# Designing a minibinder for methylated-DNA--protein-cysteine methyltransferase

The target is methylated-DNA--protein-cysteine methyltransferase from Lamiinae.

Target sequence: MLKCAISKLTHEEYKKLRNFQVTYGVADSKFGKCCMALHGPQICFASFVNDAPSESVALQELKAQFPKASFTEDNTLIQAKAEVIFDDSLSREVEVLLKGTSFQIKVWEELVNLPRGSTCSYEDVAKALGNSKAVRAVANSVAKNKVAYLVPCHRVIKKGGGLGKYRSGPERKLRILKDEKALPFAKP

Starting binder: NEIEERLKKLYRIWRFLMRQFDKNFARAERLIRQGKGGSPEGKRLEEILETIFKKLFKVFMEIGALR

A model of the two together, with the target as the first chain:
Amino acid sequence: MLKCAISKLTHEEYKKLRNFQVTYGVADSKFGKCCMALHGPQICFASFVNDAPSESVALQELKAQFPKASFTEDNTLIQAKAEVIFDDSLSREVEVLLKGTSFQIKVWEELVNLPRGSTCSYEDVAKALGNSKAVRAVANSVAKNKVAYLVPCHRVIKKGGGLGKYRSGPERKLRILKDEKALPFAKP
Amino acid sequence: NEIEERLKKLYRIWRFLMRQFDKNFARAERLIRQGKGGSPEGKRLEEILETIFKKLFKVFMEIGALR
Repeated sequence: MLKCAISKLTHEEYKKLRNFQVTYGVADSKFGKCCMALHGPQICFASFVNDAPSESVALQELKAQFPKASFTEDNTLIQAKAEVIFDDSLSREVEVLLKGTSFQIKVWEELVNLPRGSTCSYEDVAKALGNSKAVRAVANSVAKNKVAYLVPCHRVIKKGGGLGKYRSGPERKLRILKDEKALPFAKP
Repeated sequence: NEIEERLKKLYRIWRFLMRQFDKNFARAERLIRQGKGGSPEGKRLEEILETIFKKLFKVFMEIGALR
């Protein structure tokens, strides 16, 4: 079982901080390479990468997410973290730092509560937030998730069964869903 | 009864779709390992997989509604 302990940081709160330290690297996982970053013990960025251009894009996104932060590369530390995160034989809790607008953070928190092996629609998320009309805003927030896998945006699909978009592509989304034995891959 | 017969047909369809998914998924993974995930063949396989996924979902939901 994987549990996430969530810490939250609005963009405005981030602007008030000084000397923000980020350690990052690229790790291997059963779903392919993943660029991950830590602020202290907290995972603050995760993005699946396909190849070298994808790695540089992920690093650019990381630096854009934490402007004026100090960045240190440590692939050994990041690999060790990833091995715990992606090892389903372990019972583990990881700390996650969510940085975004207040609305984005509420969307991402709702996603963290989705159980492994479940799926829901974008409409379901909007309803859970108390605003059934916010479906497009929910979809935009889901697409802007910066902490892949731990904030399980792969579990959000279109009403009626369309796969929906995924930052790292549809094959990656399907790989993760199949590994989780998510609906509809579970025997009915 | 009619419901039991419909369920049997739906489970058979679900199993067939799962086999088709696994077959095409293995092909897509092989192309990705070869660096050809973005090729025309790779993109066609992604479309096939998304279509199968949607069909699996619909069958899964219909089974749930009848049970």

All structures and binding changes here are computed predictions, not measurements.

## Mutant 1

Does changing the binder's Phe25 to Met, Ile32 to Lys and Glu50 to Ile improve binding?

Prediction: Yes, and this mutant becomes the running best.

Lys32 stays against target Glu171 and adds a salt bridge to it, though near the target's positive Arg172. Ile50 inherits contacts with target Leu163 and Pro170, nonpolar partners that probably suit it better than glutamate. Met25 keeps the old ring's contacts with target Glu171, Leu174 and Arg175. No single substitution can be credited.

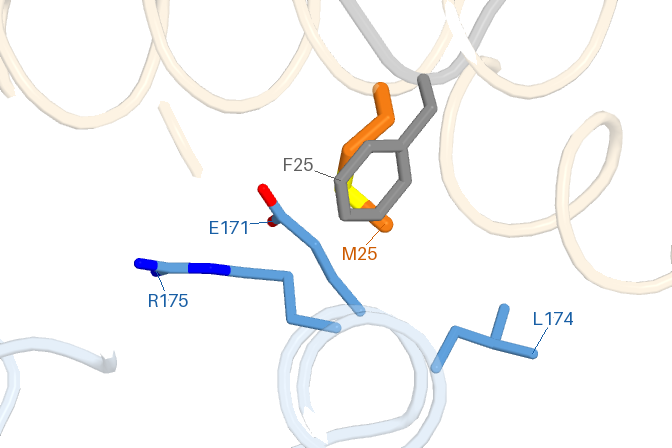
Phe25 to Met beside target Glu171, Leu174 and Arg175, with the old side chain gray, the new one orange and target residues blue. Here and below, any dashes link polar atoms that lie close in one sampled model; a bond that most other predictions lack is treated as absent in the text.

## Mutant 2

How does changing the binder's Phe60 to Arg affect binding?

Prediction: It boosts binding, and Arg60 is carried forward.

Arginine keeps the ring's contacts with target Leu183, Pro184 and Pro188, and adds hydrogen bonds to the backbone of Leu183 and Ala186. These may outweigh the hydrogen bonds that binder Tyr11 and Arg67 lose to the target's Pro188 backbone.

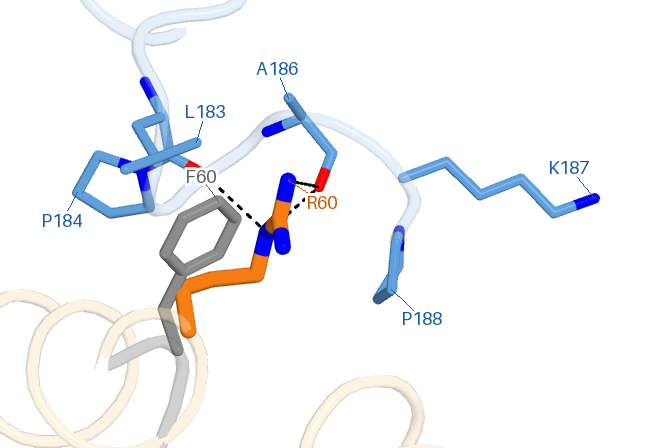
Phe60 to Arg beside target Leu183, Pro184, Ala186 and Pro188.

## Mutant 3

Is changing the binder's Met18 to Leu, Phe53 to Leu and Leu56 to Ala a gain or a loss for binding?

Prediction: Seemingly a large loss. The running best stands.

All three original residues touch target Phe185. Leu56 also meets target Pro184, while Phe53 reaches Ile157, Leu163, Leu174, Leu177 and Pro184. The mutant cannot be placed reliably, so its contacts are unknown, but smaller side chains plausibly hollow out this hydrophobic cluster.

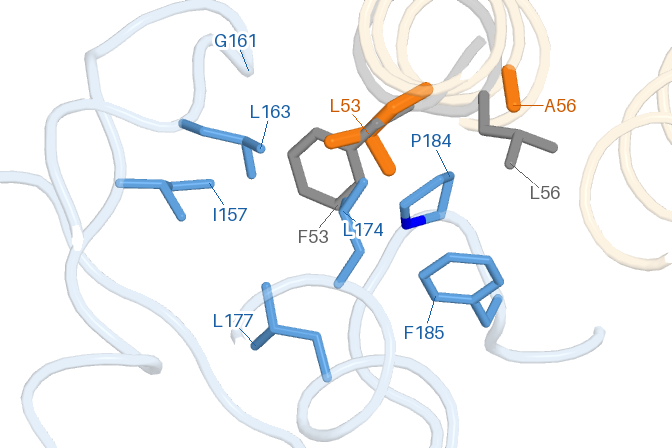
Phe53 to Leu and Leu56 to Ala among target Ile157, Leu163, Leu174, Leu177, Pro184 and Phe185.

## Mutant 4

Will changing its Arg30 to Lys let the binder engage the target more strongly?

Prediction: No, about as strongly. Arg30 stays.

Neither side chain makes lasting contact with the target, and both are positive, which probably explains the indifference.

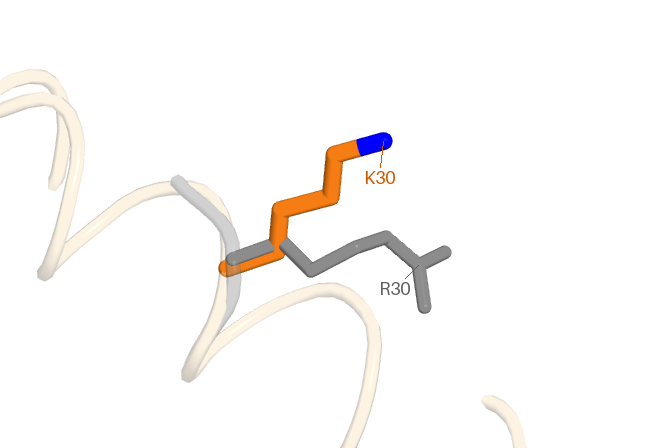
Arg30 to Lys, with no target residue near enough to draw.

## Mutant 5

Is changing the binder's Glu29 to Lys and Glu46 to Gln favourable for binding?

Prediction: Neutral, neither favourable nor harmful. Neither substitution is kept.

Glu29 forms a salt bridge with target Arg175, whereas Lys29 touches that arginine with a like charge. Gln46 preserves the contact with target Pro170. Tolerating the charge reversal suggests that this salt bridge contributes little, unless Gln46 compensates.

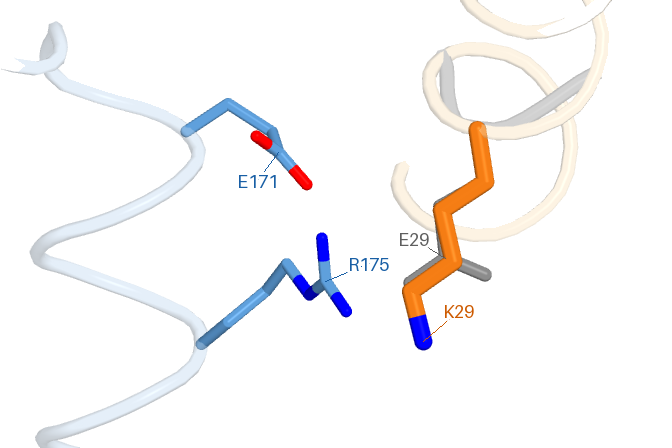
Glu29 to Lys beside target Glu171 and Arg175.

## Mutant 6

Could changing its Met18 to Ile and Glu46 to Gly cost the binder some grip?

Prediction: No, the grip stays as before, and so does the running best.

Ile18 takes over methionine's nonpolar contact with target Phe185. Gly46 gives up target Pro170 and only grazes Glu171, hinting that the side chain at binder position 46 matters little.

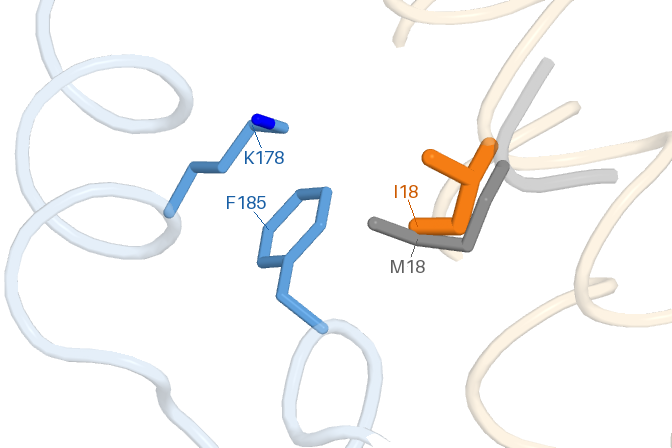
Met18 to Ile beside target Lys178 and Phe185.

## Mutant 7

Does changing the binder's Ile50 to Val improve binding?

Prediction: No, it is roughly neutral. Ile50 remains.

The shorter valine still meets target Leu163 but no longer reaches Pro170. A branched nonpolar side chain against that leucine appears sufficient.

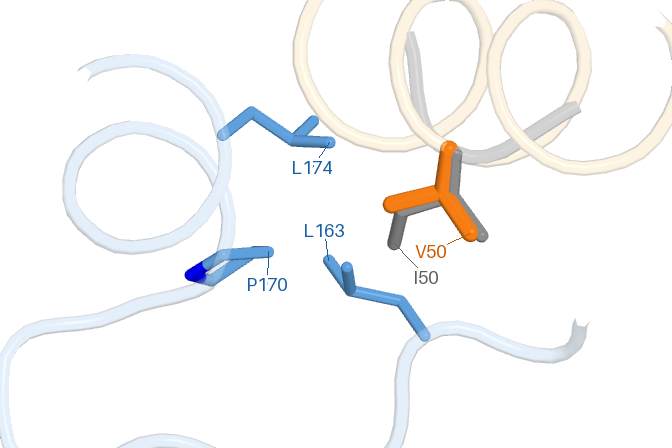
Ile50 to Val beside target Leu163, Pro170 and Leu174.

## Mutant 8

What does changing the binder's Phe21 to Arg and Ile50 to Phe do to binding?

Prediction: It erodes binding severely, and both substitutions are dropped.

Phe21 lies against target Leu174, Lys178 and Phe185, and Ile50 against target Leu163 and Pro170. No dependable bound arrangement emerges for the mutant. Arginine may bring unwelcome charge to a largely nonpolar patch beside a lysine, or Phe50 may be too bulky.

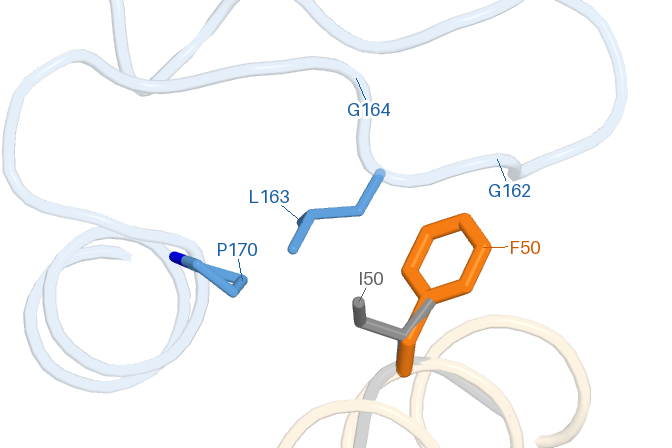
Ile50 to Phe, overlaid on the earlier design's pose, beside target Gly162, Leu163, Gly164 and Pro170.

## Mutant 9

Is changing the binder's Ala28 to Phe and Glu29 to Gln a gain or a loss for binding?

Prediction: Seemingly a gain. Both substitutions join the running best.

Ala28 hardly reaches target Glu171, while Phe28 rests against it. Gln29 gives up the salt bridge to target Arg175 but replaces a like-charge encounter with Glu171 by a hydrogen bond. Binder Lys32 loses its packing against that glutamate yet keeps its salt bridge. Added surface, relieved repulsion or both could explain the gain.

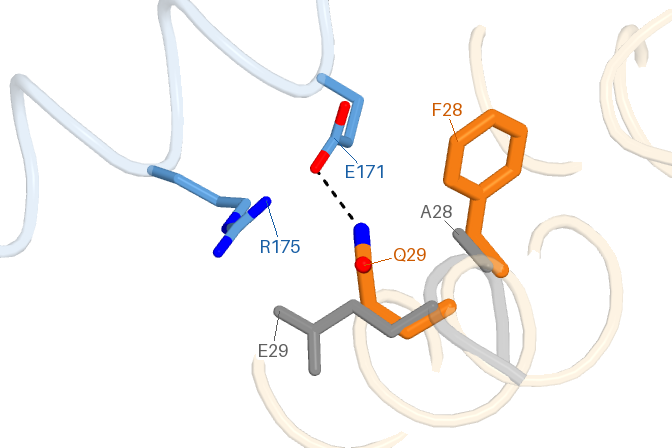
Ala28 to Phe and Glu29 to Gln beside target Glu171 and Arg175.

## Mutant 10

Will changing its Phe57 to Gln let the binder engage the target more strongly?

Prediction: No, less strongly. Phe57 stays.

The ring covers target Ile157, Gly160, Gly161 and Pro184. Glutamine retains Gly161 and Pro184 and hydrogen-bonds to the Gly162 backbone. Nearby, binder Ile50 loses target Leu163, and binder Phe53 loses target Ile157. The new bond apparently cannot repay the lost packing.

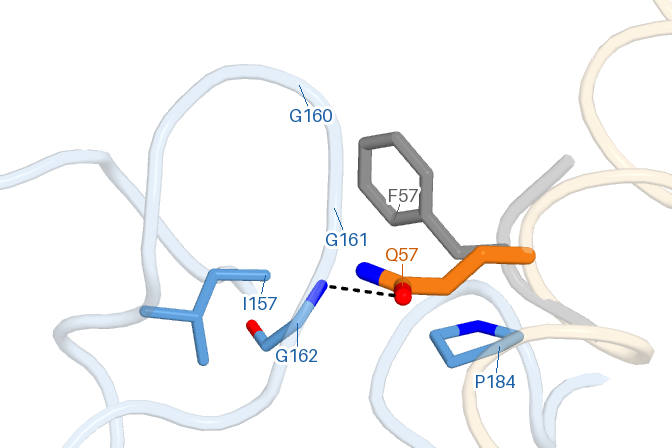
Phe57 to Gln beside target Ile157, Gly160, Gly161, Gly162 and Pro184.

## Mutant 11

Is changing the binder's Leu56 to Ile favourable for binding?

Prediction: No, unfavourable. Leu56 is retained.

Both side chains touch target Pro184 and Phe185, so the contacts do not explain the loss. Isoleucine branches closer to the backbone, which might fit this helical site less well.

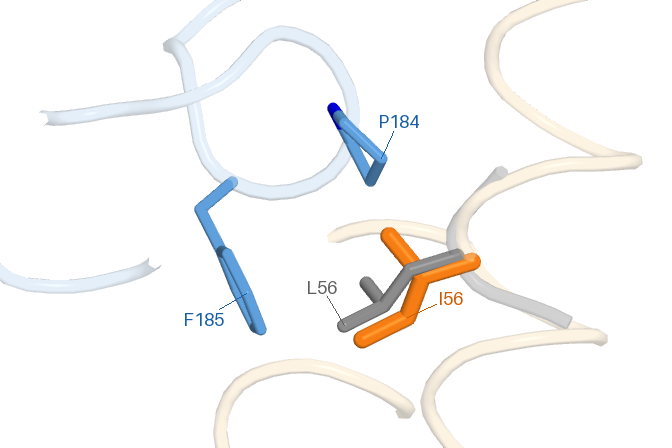
Leu56 to Ile beside target Pro184 and Phe185.

## Mutant 12

Could changing its Tyr11 to Arg cost the binder some grip?

Prediction: No, the grip is much the same. The running best keeps Tyr11.

Either residue leans on target Pro188, so arginine's long carbon stem may stand in for the ring.

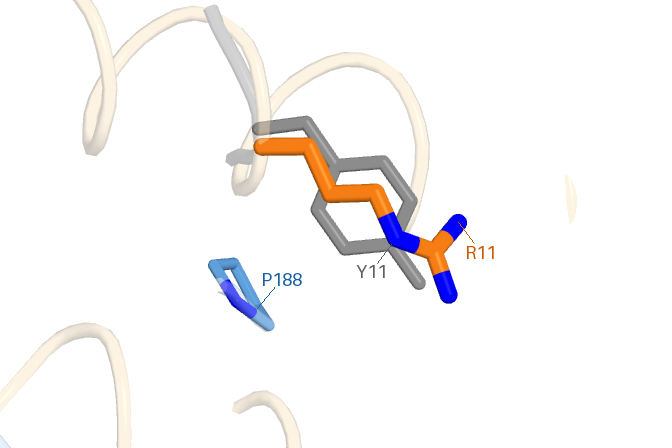
Tyr11 to Arg beside target Pro188.

## Mutant 13

Does changing the binder's Phe21 to Trp and Leu56 to Val improve binding?

Prediction: No, it makes binding far worse. Neither substitution is kept.

Trp21 meets target Leu174, Lys178 and Phe185 as phenylalanine does, while Val56 keeps target Pro184 but loses Phe185. Valine shares the early branching of the isoleucine in mutant 11 and is shorter, making it a suspect, though tryptophan's bulk may also hurt.

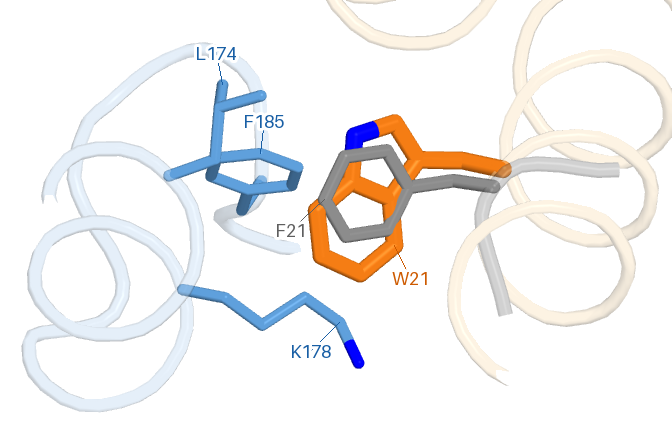
Phe21 to Trp beside target Leu174, Lys178 and Phe185.

## Mutant 14

How does changing the binder's Leu49 to Met and Arg67 to Leu affect binding?

Prediction: It leaves binding about as is. The running best is unchanged.

Position 49 only brushes target Leu174 with either side chain. Arg67, at the binder's end, skims target Pro188, and Leu67 finds no consistent partner. Both positions look peripheral.

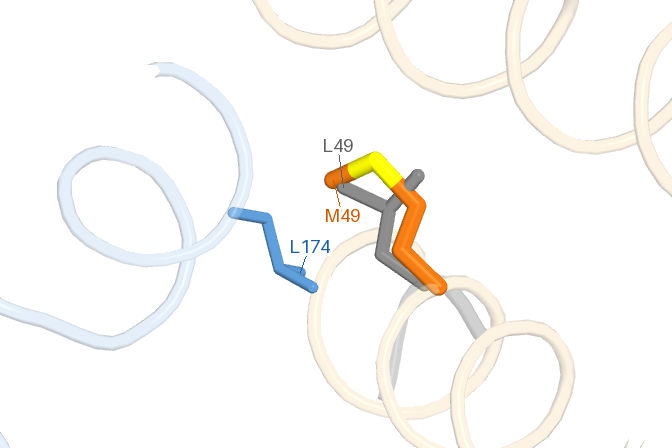
Leu49 to Met beside target Leu174.

## Mutant 15

Is changing the binder's Met25 to Lys and Phe28 to Asn a gain or a loss for binding?

Prediction: Seemingly a loss. Met25 and Phe28 remain.

Lys25 abandons methionine's contacts with target Glu171 and Arg175 and puts positive charge near target Lys178. Asn28 scarcely reaches Glu171, and binder Gln29 loses its hydrogen bond there. Thinner packing and repulsion are both plausible causes.

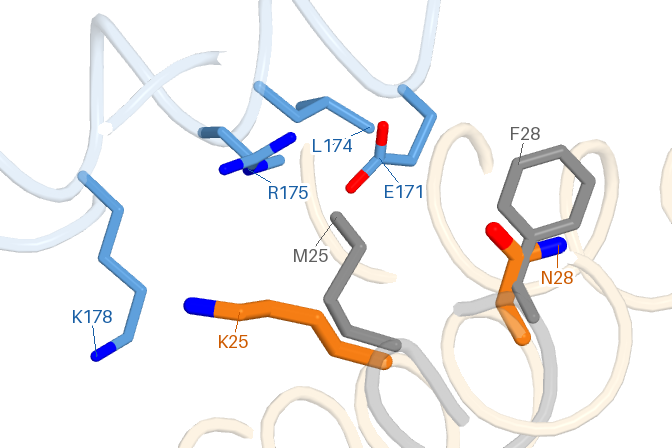
Met25 to Lys and Phe28 to Asn beside target Glu171, Leu174, Arg175 and Lys178.

## Mutant 16

Will changing its Ile50 to Met and Arg60 to His let the binder engage the target more strongly?

Prediction: No, less strongly. Both substitutions are set aside.

Met50 still touches target Leu163 and Pro170. His60 keeps arginine's contacts, including the hydrogen bonds to the target's Leu183 and Ala186 backbone, and binder Tyr11 regains its bond to target Pro188. These contacts leave the decline unexplained.

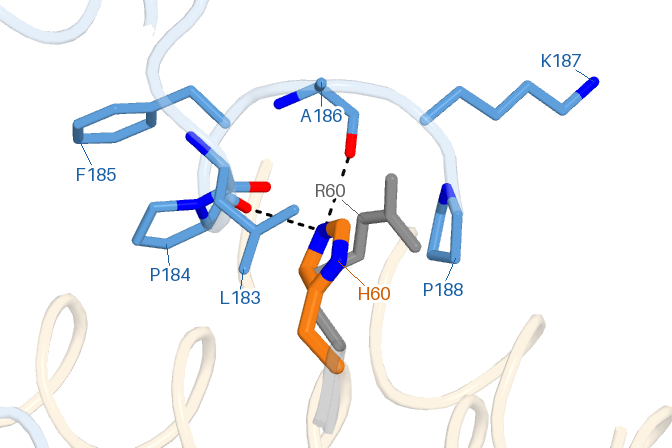
Arg60 to His beside target Leu183, Pro184, Ala186 and Pro188.

## The final design

Mutant 9 is the overall best and is predicted to bind far better than the start. It carries Phe25 to Met, Ala28 to Phe, Glu29 to Gln, Ile32 to Lys, Glu50 to Ile and Phe60 to Arg.

Final binder: NEIEERLKKLYRIWRFLMRQFDKNMARFQRLKRQGKGGSPEGKRLEEILITIFKKLFKVRMEIGALR

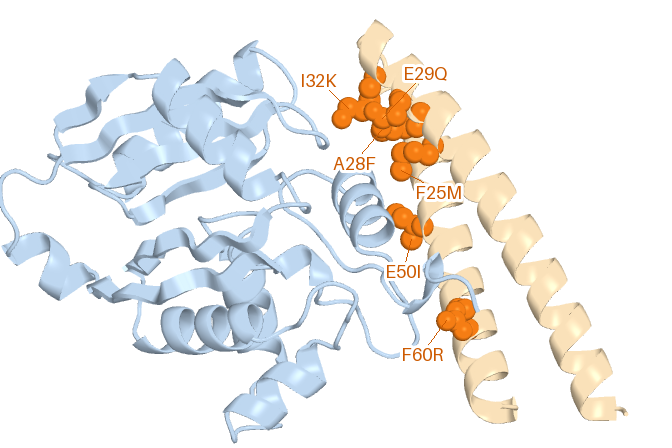
The final complex, with the target pale blue, the binder pale orange and side chains that differ from the start as orange spheres.

## What this target wants

The predictions favour a hydrophobic centre of binder Phe21, Phe53, Leu56 and Phe57 over target Ile157, Leu163, Leu174, Pro184 and Phe185. Single substitutions support leucine at 56 and the ring at 57, while the evidence for 21 and 53 comes from combined changes. Binder Trp14 along the target's tail and Asp22, paired with target Lys178, also make contact but are untested.

Around that centre, they favour arginine at binder position 60, reaching the target's backbone, and isoleucine or valine at 50. Binder Met25, Phe28, Gln29 and Lys32 together offer target Glu171 packing, a hydrogen bond and an opposite charge. Binder positions 11, 30, 46, 49 and 67 tolerate the substitutions tried, and 18 accepts isoleucine.

The predictions argue against shrinking or reshaping the central side chains, making them polar, or pairing lysine at 25 with asparagine at 28.